Target, the ATP-dependent Clp protease adapter protein ClpS from Corynebacterium efficiens: MCSSPSAPTAEPDVEMDVHTVSSENLPWLCIVWDDPVNLMSYVTYVFQTVLGYSRKRANELMMQVHTEGKAVVSSGEKDKVEGDVKKLHVAGLWATMQQAG

Starting binder, a nanobody of 121 residues: EVQLVESGGGLVQPGGSLRLSCAASGFTYFSHVDYWVRQAPGKGLEWVSEINHDGDWKKYPDSVKGRFTISRDNAKNTLYLQMNSLRPEDTAVYYCAKLVFDRYLTAKEYRGQGTLVTVSS

Predicted complex (target, then binder):
């Protein structure tokens, strides 16, 4: 009996919907842009101290800014994202916001 | 290579509990939300939980509210779903997924291969 446990695999035969997160209230995005005046280590530091990221995650986002020119570093409701942008501006980073979609 | 790997599924009696895990690797872009969906045999996909990137809000449909809890451990890059008070109608393949914004600000969804949960007396 033990030699024939039910197979644990049932592959899905339905395509997963990209928009399973149903919301007409698409989030706002906080975007940090590459800025040649800021050292990479400083950008990492700001992401850690202002946005609360671990050093590893902050470095990954900084590398995205450096190599791709920009990165999304925060998202959420408009007021939350506005606050994040303001904090980043105070720290001297080039940040903007836009609504996703 | 981007990967999501679910684990923790299995056979459990009604009223029991399971904790699902989803280990993520290879993700460098910002993930807005992580979520769990499930698919019962022969049925469509049903959303069962989501959590934002900060962990400061979580959402559940009424069908699982109060019984399921989503959480994340950003240091381990792992998403969890604690399922309590399981019922036979919770039997399904459970998938974790991430909604990520790439360098063009385009939303992309990544999903795992799923882990089977069977609730049967």
């Amino acid at each position: 009996m033990c030699s024939s446990p039910s197979a644990p695999t049932a592959e899905p035969d339905v395509e997963m919907d990209v928009h399973t997160v149903s919301s007409e209230n698409l989030p706002w995005l906080c975007i940090v842009w590459d800025d040649p005046v800021n050292l990479m280590s400083y950008v990492t530091y700001v992401f850690q101290t202002v946005l609360g990221y671990s050093r590893k995650r902050a470095n990954e986002l900084m590398m995205q800014v450096h190599t791709e020119g920009k990165a999304v570093v925060s998202s959420g409701e408009k007021d939350k994202v506005e606050g994040d942008v303001k904090k980043l501006h105070v720290a001297g980073l080039w940040a903007t916001m836009q609504q996703a979609g | 290579e981007v990967q999501l790997v679910e684990s923790g599924g299995g056979l459990v009696q009604p009223g029991g509990s399971l904790r699902l895990s989803c280990a993520a690797s290879g993700f460098t872009y910002f993930s807005h939300v992580d979520y769990w969906v499930r698919q019962a045999p022969g049925k469509g996909l049903e959303w069962v939980s989501e959590i934002n990137h900060d962990g400061d809000w979580k959402k559940y449909p009424d069908s699982v509210k109060g019984r399921f809890t989503i959480s994340r451990d950003n240091a381990k890059n792992t998403l969890y779903l604690q399922m309590n008070s399981l019922r036979p109608e919770d039997t399904a393949v459970y998938y974790c997924a991430k909604l990520v914004f790439d360098r063009y600000l385009t939303a992309k969804e990544y999903r795992g291969q799923g882990t089977l949960v069977t609730v049967s007396s």

The site on ClpS includes strand residues Leu29, Ile31, Lys70, Val72 to Gly76 and Gln98, along with helical Arg57, Gln64, Glu68 and Lys80. It extends to Pro27, Tyr53, an N-terminal stretch from Glu11 to Val21, and the C-terminal Ala100 and Gly101. Numbering is sequential along each chain and follows no antibody scheme. All structures and binding effects here are computed; none are measured.

If the substitution of tyrosine 29 to phenylalanine goes into the binder, is the complex more or less stable?

Prediction: Much less stable. In CDR1 of the starting design, Tyr29 lies against the target's Gln64 and Glu68 and hydrogen bonds to Glu68, while its backbone bonds to target Arg57. The candidate cannot be placed reliably on ClpS. Phenylalanine lacks only the hydroxyl, which suggests that the bond to the acidic glutamate matters. The starting design remains the running best.

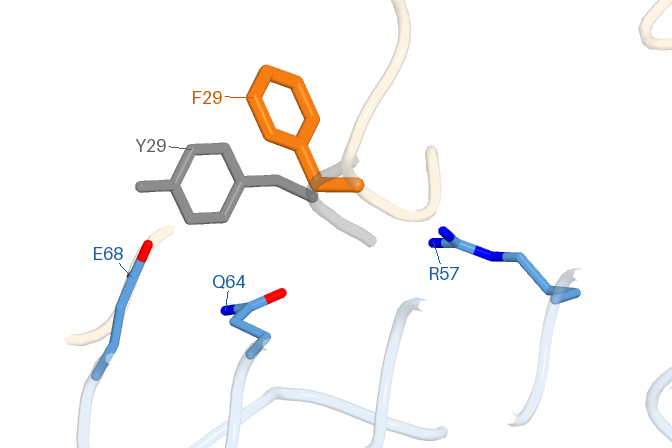
Tyrosine 29 to phenylalanine, overlaid on the earlier pose, with the old side chain gray, the new one orange and target Arg57, Gln64 and Glu68 blue. Only one of the repeated predictions is pictured each time, with dashes for its possible hydrogen bonds; the description keeps to bonds found in a majority of the models.

How is binding affected by changing the binder's alanine 107 to leucine?

Prediction: Very positively. Ala107 in CDR3 has no steady partner, whereas leucine reaches the target's Val21 and Pro27, plausibly burying nonpolar surface that a methyl group leaves exposed. The binder shifts, bringing its Phe101 against target Val72 and losing some packing by its His53 and Arg103. This candidate becomes the running best.

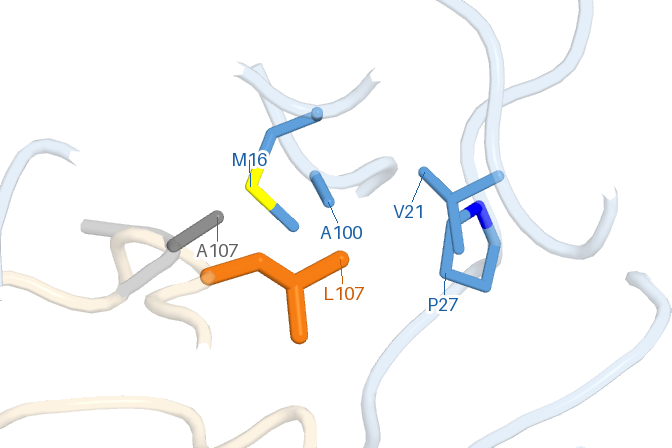
Alanine 107 to leucine, with target Met16, Val21, Pro27 and Ala100.

Does changing threonine 28 to lysine in the binder strengthen its hold on the target?

Prediction: No, binding gets much weaker. The backbone of Thr28 in CDR1 hydrogen bonds to target Arg57 and Gln64. With lysine the pose shifts and only the Arg57 bond remains, although binder His53 regains contact with target Ser74 and Ser75. These small changes do not readily explain so large a drop. Threonine stays.

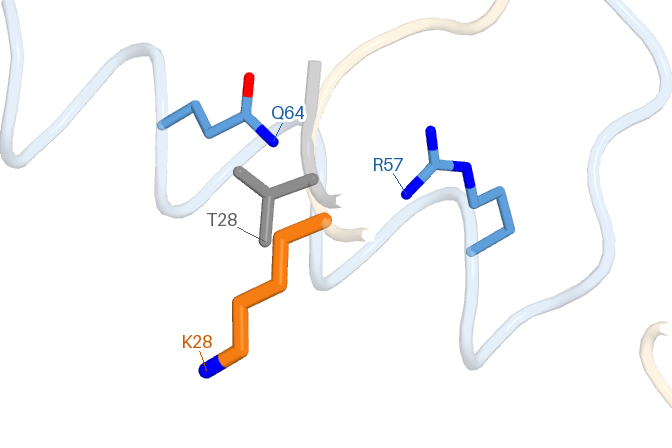
Threonine 28 to lysine, with target Arg57 and Gln64.

Is the threonine 28 to tryptophan candidate a stronger binder than the running best?

Prediction: No, about equivalent. Tryptophan rests against target Met63, Gln64 and Glu68 and hydrogen bonds to Glu68. It keeps the backbone bond to target Gln64 but loses the one to Arg57 as the binder moves. Gains and losses may cancel, and the substitution is not kept.

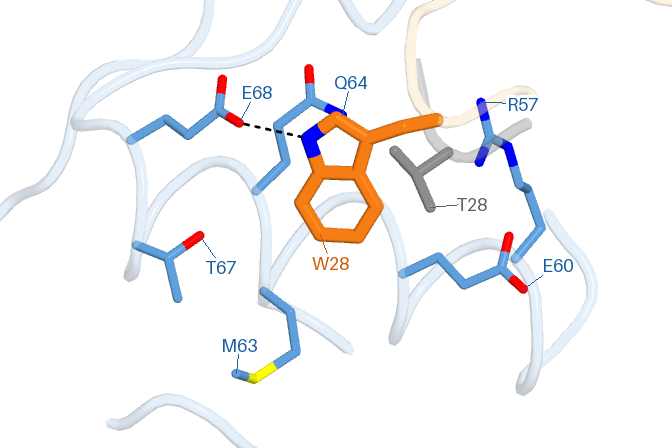
Threonine 28 to tryptophan, with target Arg57, Met63, Gln64 and Glu68.

If the binder's phenylalanine 30 is changed to valine, is the complex more or less stable?

Prediction: Much less stable. Phe30 in CDR1 lies along the target strand from Val72 to Ser75. Valine is probably too short to cover this stretch, and the candidate has no dependable bound arrangement. Phenylalanine stays.

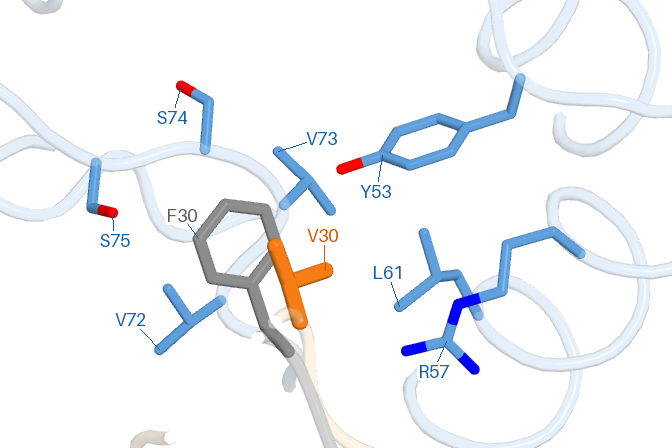
Phenylalanine 30 to valine, with target Tyr53, Arg57 and Val72 to Ser75.

How is binding affected by changing the binder's phenylalanine 101 to isoleucine?

Prediction: Positively. Phe101 in CDR3 touches target Leu29, Val72 and Ala100, and isoleucine keeps the first two. In the adjusted pose, binder Leu105 gains contact with target Gln98 and a backbone hydrogen bond with Gly101, while binder Tyr29 loses its bond to target Arg57. The smaller hydrophobic side chain may let the loop settle more closely. Ile101 joins the running best.

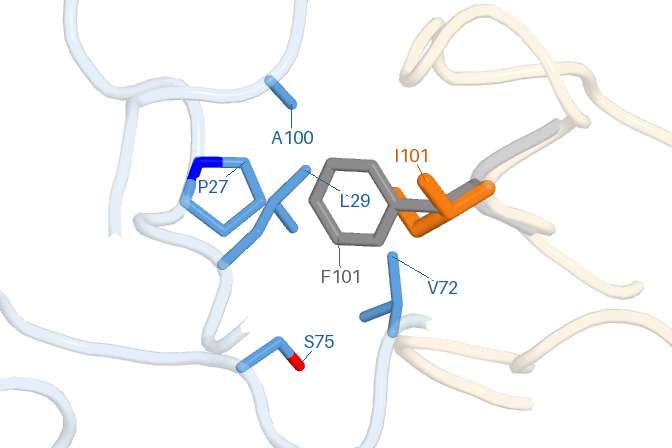
Phenylalanine 101 to isoleucine, with target Leu29, Val72 and Ala100.

Does changing the binder's aspartate 56 to serine strengthen binding?

Prediction: No, binding stays about the same. Neither side chain makes lasting contact with ClpS from this CDR2 position, which probably explains why removing the charge matters little. Aspartate is retained.

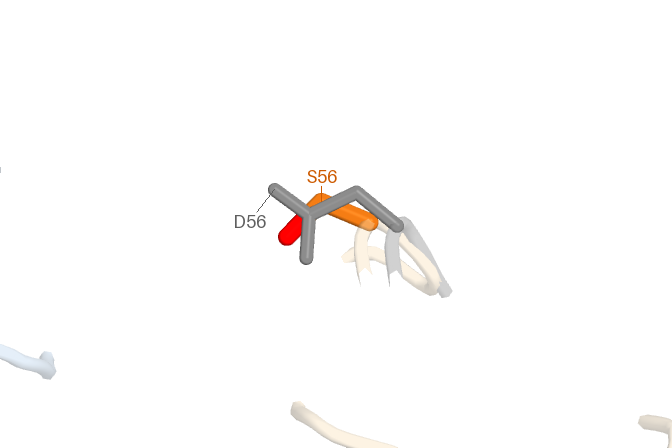
Aspartate 56 to serine, with no target residue near enough to be drawn.

Is a candidate combining phenylalanine 30 to tyrosine, isoleucine 101 to valine and leucine 105 to tryptophan a stronger binder than the running best?

Prediction: No, much weaker. In the running best, Phe30 covers target Val72 to Ser75, Ile101 meets target Leu29 and Val72, and Leu105 sits among target Leu29, Ile31, Lys70 and Gln98. No trustworthy pose emerges for the candidate. Tryptophan may crowd its site, or valine may leave a gap, but the effects cannot be separated. The combination is set aside.

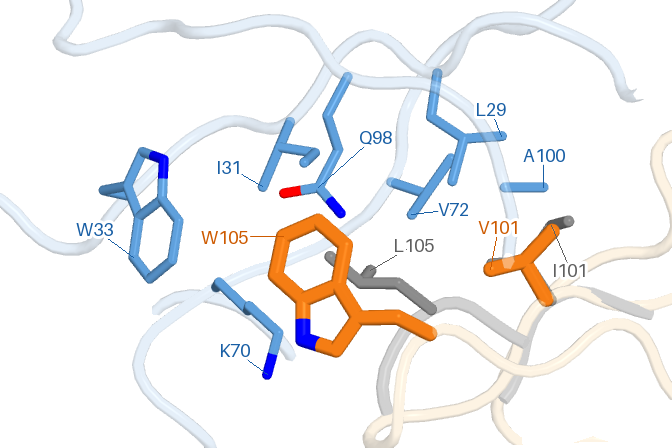
Leucine 105 to tryptophan and isoleucine 101 to valine, overlaid on the earlier pose, with target Leu29, Ile31, Lys70, Val72 and Gln98.

If threonine 28 to lysine, phenylalanine 30 to tyrosine and arginine 103 to tyrosine go into the binder together, is the complex more or less stable?

Prediction: More stable. Lys28 trades a backbone bond to target Arg57 for a salt bridge with target Glu68. Tyr30 keeps the ring's strand contacts and adds hydrogen bonding to target Ser75, including its backbone. Tyr103 in CDR3 preserves the backbone bond to target Lys70 and also leans against that residue. The pose shifts, moving binder His53 from target Ser75 and Lys80 to target Tyr53. This comparison alone credits no single substitution, and all three enter the running best, including the lysine that fared poorly in an earlier background.

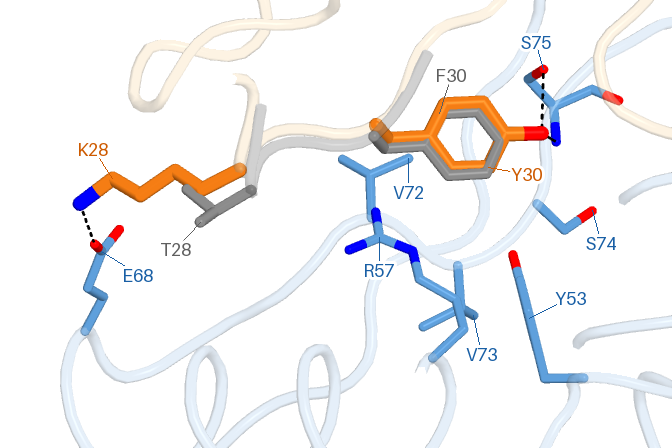
Phenylalanine 30 to tyrosine and threonine 28 to lysine, with target Arg57, Glu68 and Val72 to Ser75.

How is binding affected by changing the binder's tyrosine 30 to lysine, tyrosine 103 to aspartate and leucine 107 to isoleucine?

Prediction: Very negatively. Charged side chains replace the rings that lie on target Val72 to Ser75 and Lys70. Isoleucine also moves the branch point of Leu107, which now touches target Met16, Pro27 and Ala100. Lost packing is a plausible cause, but the candidate's placement is too uncertain to show new contacts, and any of the substitutions could contribute. None is kept.

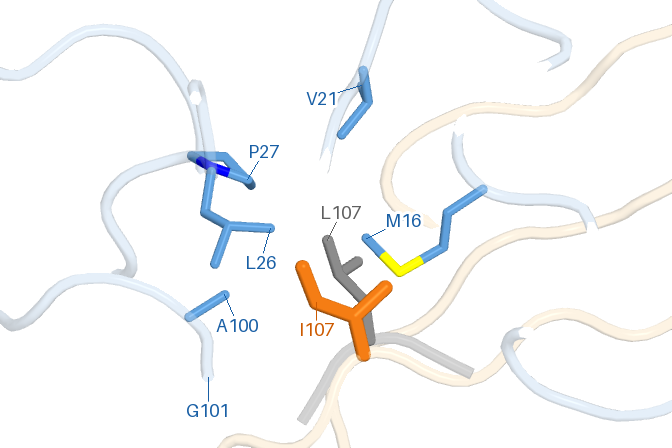
Leucine 107 to isoleucine, overlaid on the earlier pose, with target Met16, Pro27, Ala100 and Gly101.

Does changing the binder's threonine 106 to serine strengthen binding?

Prediction: No, binding is essentially unchanged. Thr106 in CDR3 rests on target Gly101, which serine only grazes. Binder Leu107 loses its backbone bond to the same residue, and binder Glu109 loses contact with target Glu15. These contacts appear dispensable in this setting. Threonine stays.

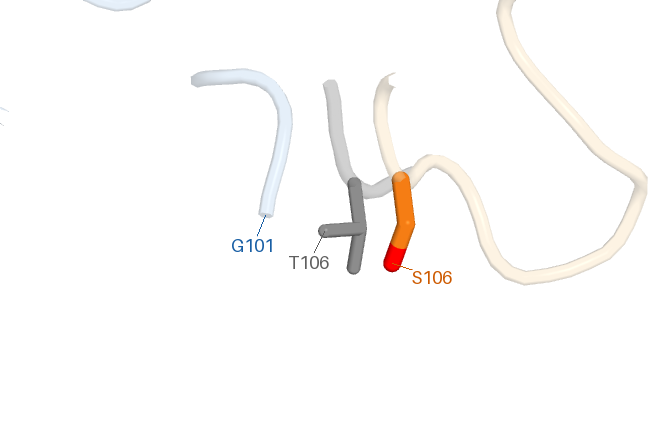
Threonine 106 to serine, with target Gly101.

Is the histidine 53 to methionine candidate a stronger binder than the running best?

Prediction: No, weaker. His53 in CDR2 touches the target's Tyr53, and methionine reaches target Arg57 as well. However, the binder shifts, and its Tyr35, Trp47 and Glu50 lose contacts with target His19, Val18 and the Thr20 backbone, respectively. Those losses may outweigh the local gain, and histidine is retained.

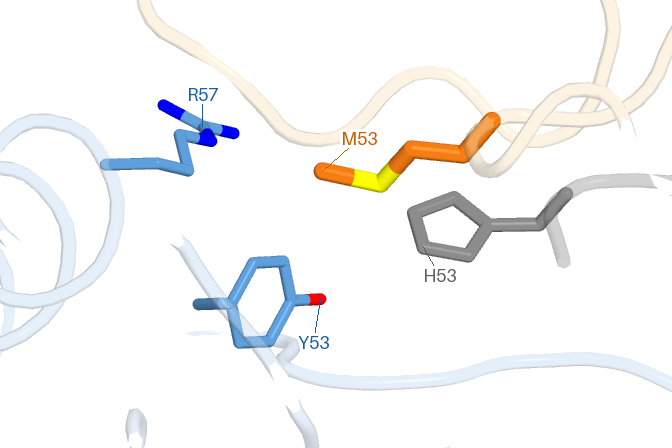
Histidine 53 to methionine, with target Tyr53 and Arg57.

If the binder takes tyrosine 30 to histidine, leucine 105 to valine and glutamate 109 to phenylalanine, is the complex more or less stable?

Prediction: Much less stable. Histidine offers a smaller ring to target Val72 to Ser75, valine has less reach toward target Leu29 and Ile31, and phenylalanine replaces a side chain touching target Glu15. Poorer coverage of the strands could be responsible, but there is no convincing pose and no substitution is tested alone. The running best is unchanged.

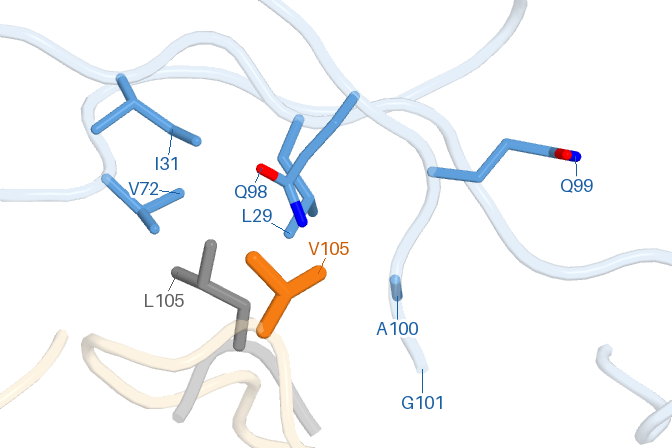
Leucine 105 to valine, overlaid on the earlier pose, with target Leu29, Ile31, Gln98 and Gly101.

How is binding affected by changing the binder's lysine 28 to threonine?

Prediction: It isn't, really. The salt bridge with target Glu68 gives way to backbone hydrogen bonds with target Arg57 and Gln64, and in the shifted pose binder Arg111 loses its salt bridge with target Glu15. Since threonine serves about as well, the earlier gain from three substitutions probably comes from the binder's Tyr30, Tyr103 or both. Lys28 stays in the running best.

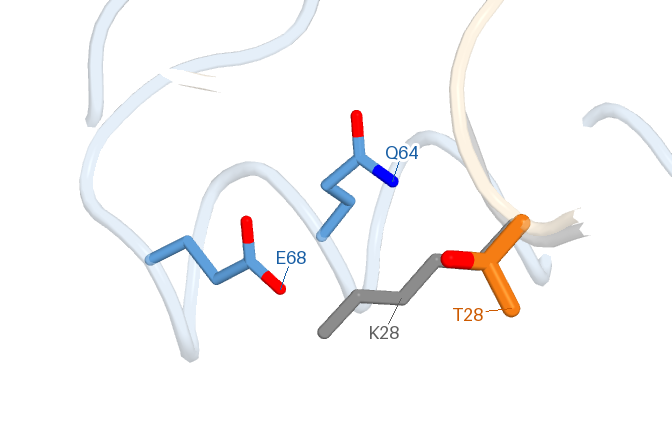
Lysine 28 to threonine, with target Gln64 and Glu68.

Does changing the binder's glutamate 50 to phenylalanine strengthen binding?

Prediction: No, binding gets much weaker. Glu50 in CDR2 sits against target Thr20 and hydrogen bonds to its side chain and backbone. A phenyl ring cannot make those bonds and finds no steady partner. The binder moves, and its Tyr35 and Trp47 lose packing in the target's Val18 and His19 patch, suggesting that glutamate helps hold this stretch in place. Glutamate stays.

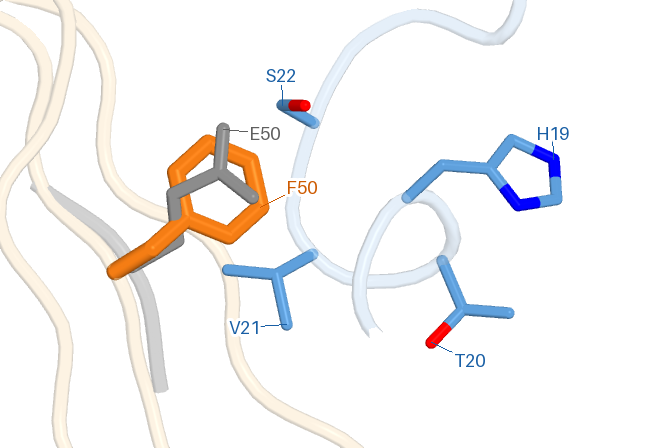
Glutamate 50 to phenylalanine, with target His19, Thr20, Val21 and Ser22.

Is a candidate with lysine 28 to glutamine, glutamate 50 to threonine and leucine 107 to valine a stronger binder than the running best?

Prediction: No, much weaker. The binder adopts a different pose. Its Gln28 makes a hydrogen bond to target Glu68 in place of the salt bridge, and its Thr50 engages target Asn25 instead of Thr20. Its Val107 only brushes target Gln98 and Ala100, lacking leucine's contacts with Met16, Pro27 and Gly101. Shortening positions 50 and 107 is a plausible cause, though their shares are unknown. None is carried forward.

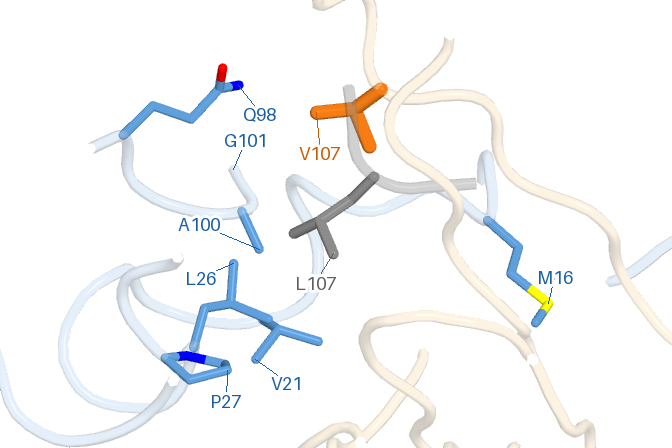
Leucine 107 to valine, with target Met16, Pro27, Gln98, Ala100 and Gly101.

If histidine 53 to phenylalanine, isoleucine 101 to tryptophan and tyrosine 110 to valine go into the binder, is the complex more or less stable?

Prediction: Much less stable. In the running best, His53 meets target Tyr53, Ile101 meets target Leu29 and Val72, and Tyr110 has no steady target contact. The candidate cannot be positioned with confidence. Excess bulk at 101 would fit the earlier preference for isoleucine over phenylalanine, but the other substitutions may also matter. All three are dropped.

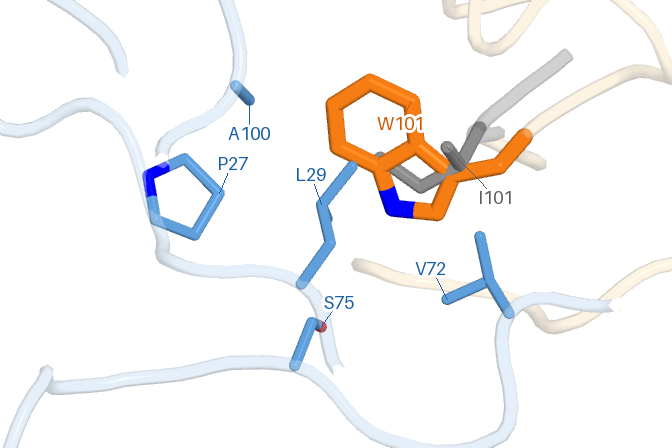
Isoleucine 101 to tryptophan, with target Pro27, Leu29, Val72 and Ala100.

How is binding affected by changing the binder's histidine 32 to alanine?

Prediction: Very negatively. His32 in CDR1 nestles against target Pro27 and Ser75 and hydrogen bonds to the serine, which alanine scarcely reaches. The pose shifts, and binder Tyr35, Trp47 and Glu50 lose contacts at target His19 and Thr20. Histidine seems to supply both the size and the polarity this spot needs, and it is retained.

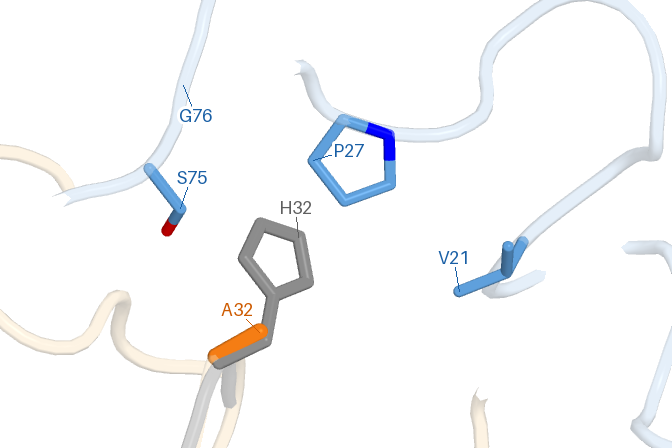
Histidine 32 to alanine, with target Val21, Pro27, Ser75 and Gly76.

The best design overall carries threonine 28 to lysine, phenylalanine 30 to tyrosine, phenylalanine 101 to isoleucine, arginine 103 to tyrosine and alanine 107 to leucine. It is predicted to bind much better than the starting design, and its interface is modelled with confidence.

Its sequence: EVQLVESGGGLVQPGGSLRLSCAASGFKYYSHVDYWVRQAPGKGLEWVSEINHDGDWKKYPDSVKGRFTISRDNAKNTLYLQMNSLRPEDTAVYYCAKLVIDYYLTLKEYRGQGTLVTVSS

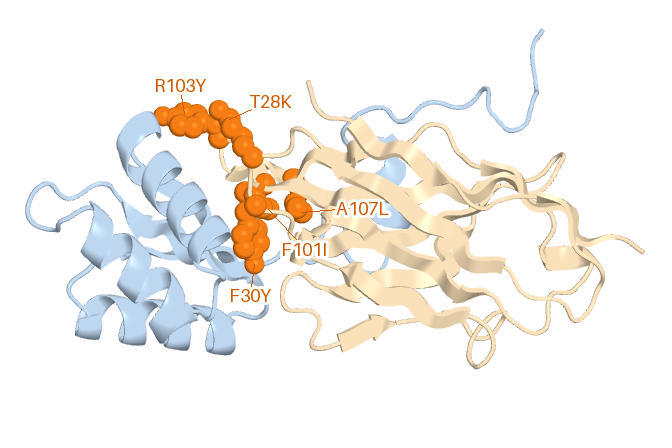
The whole final complex, with the target pale blue, the binder pale orange and side chains that differ from the start as orange spheres.

For this face of ClpS, the predictions favor CDR1 rings that can also hydrogen bond: Tyr29 at target Glu68, Tyr30 along target Val72 to Ser75, and His32 at target Pro27 and Ser75. Phenylalanine also serves at 30, where any advantage of tyrosine is not separated from that of binder Tyr103 against target Lys70. In CDR3 they favor medium-sized aliphatic side chains: Ile101 on target Leu29 and Val72, Leu107 by target Pro27 and, on evidence from combined substitutions only, Leu105 by target Leu29 and Ile31. The target's N-terminal stretch is best served by the binder's polar Glu50, with its Tyr35 and Trp47 packing alongside.

The predictions argue against removing the hydroxyl at binder position 29, using small side chains at 30, 32 or 107, and placing phenylalanine at 50 or methionine at 53. Tryptophan at 101 or 105 is also suspect. Serine at 56 or 106 changes little, and the effect of position 28 depends on the residue and the surrounding design. Extra contacts at one position are not expected to help if they come at the cost of the wider interface.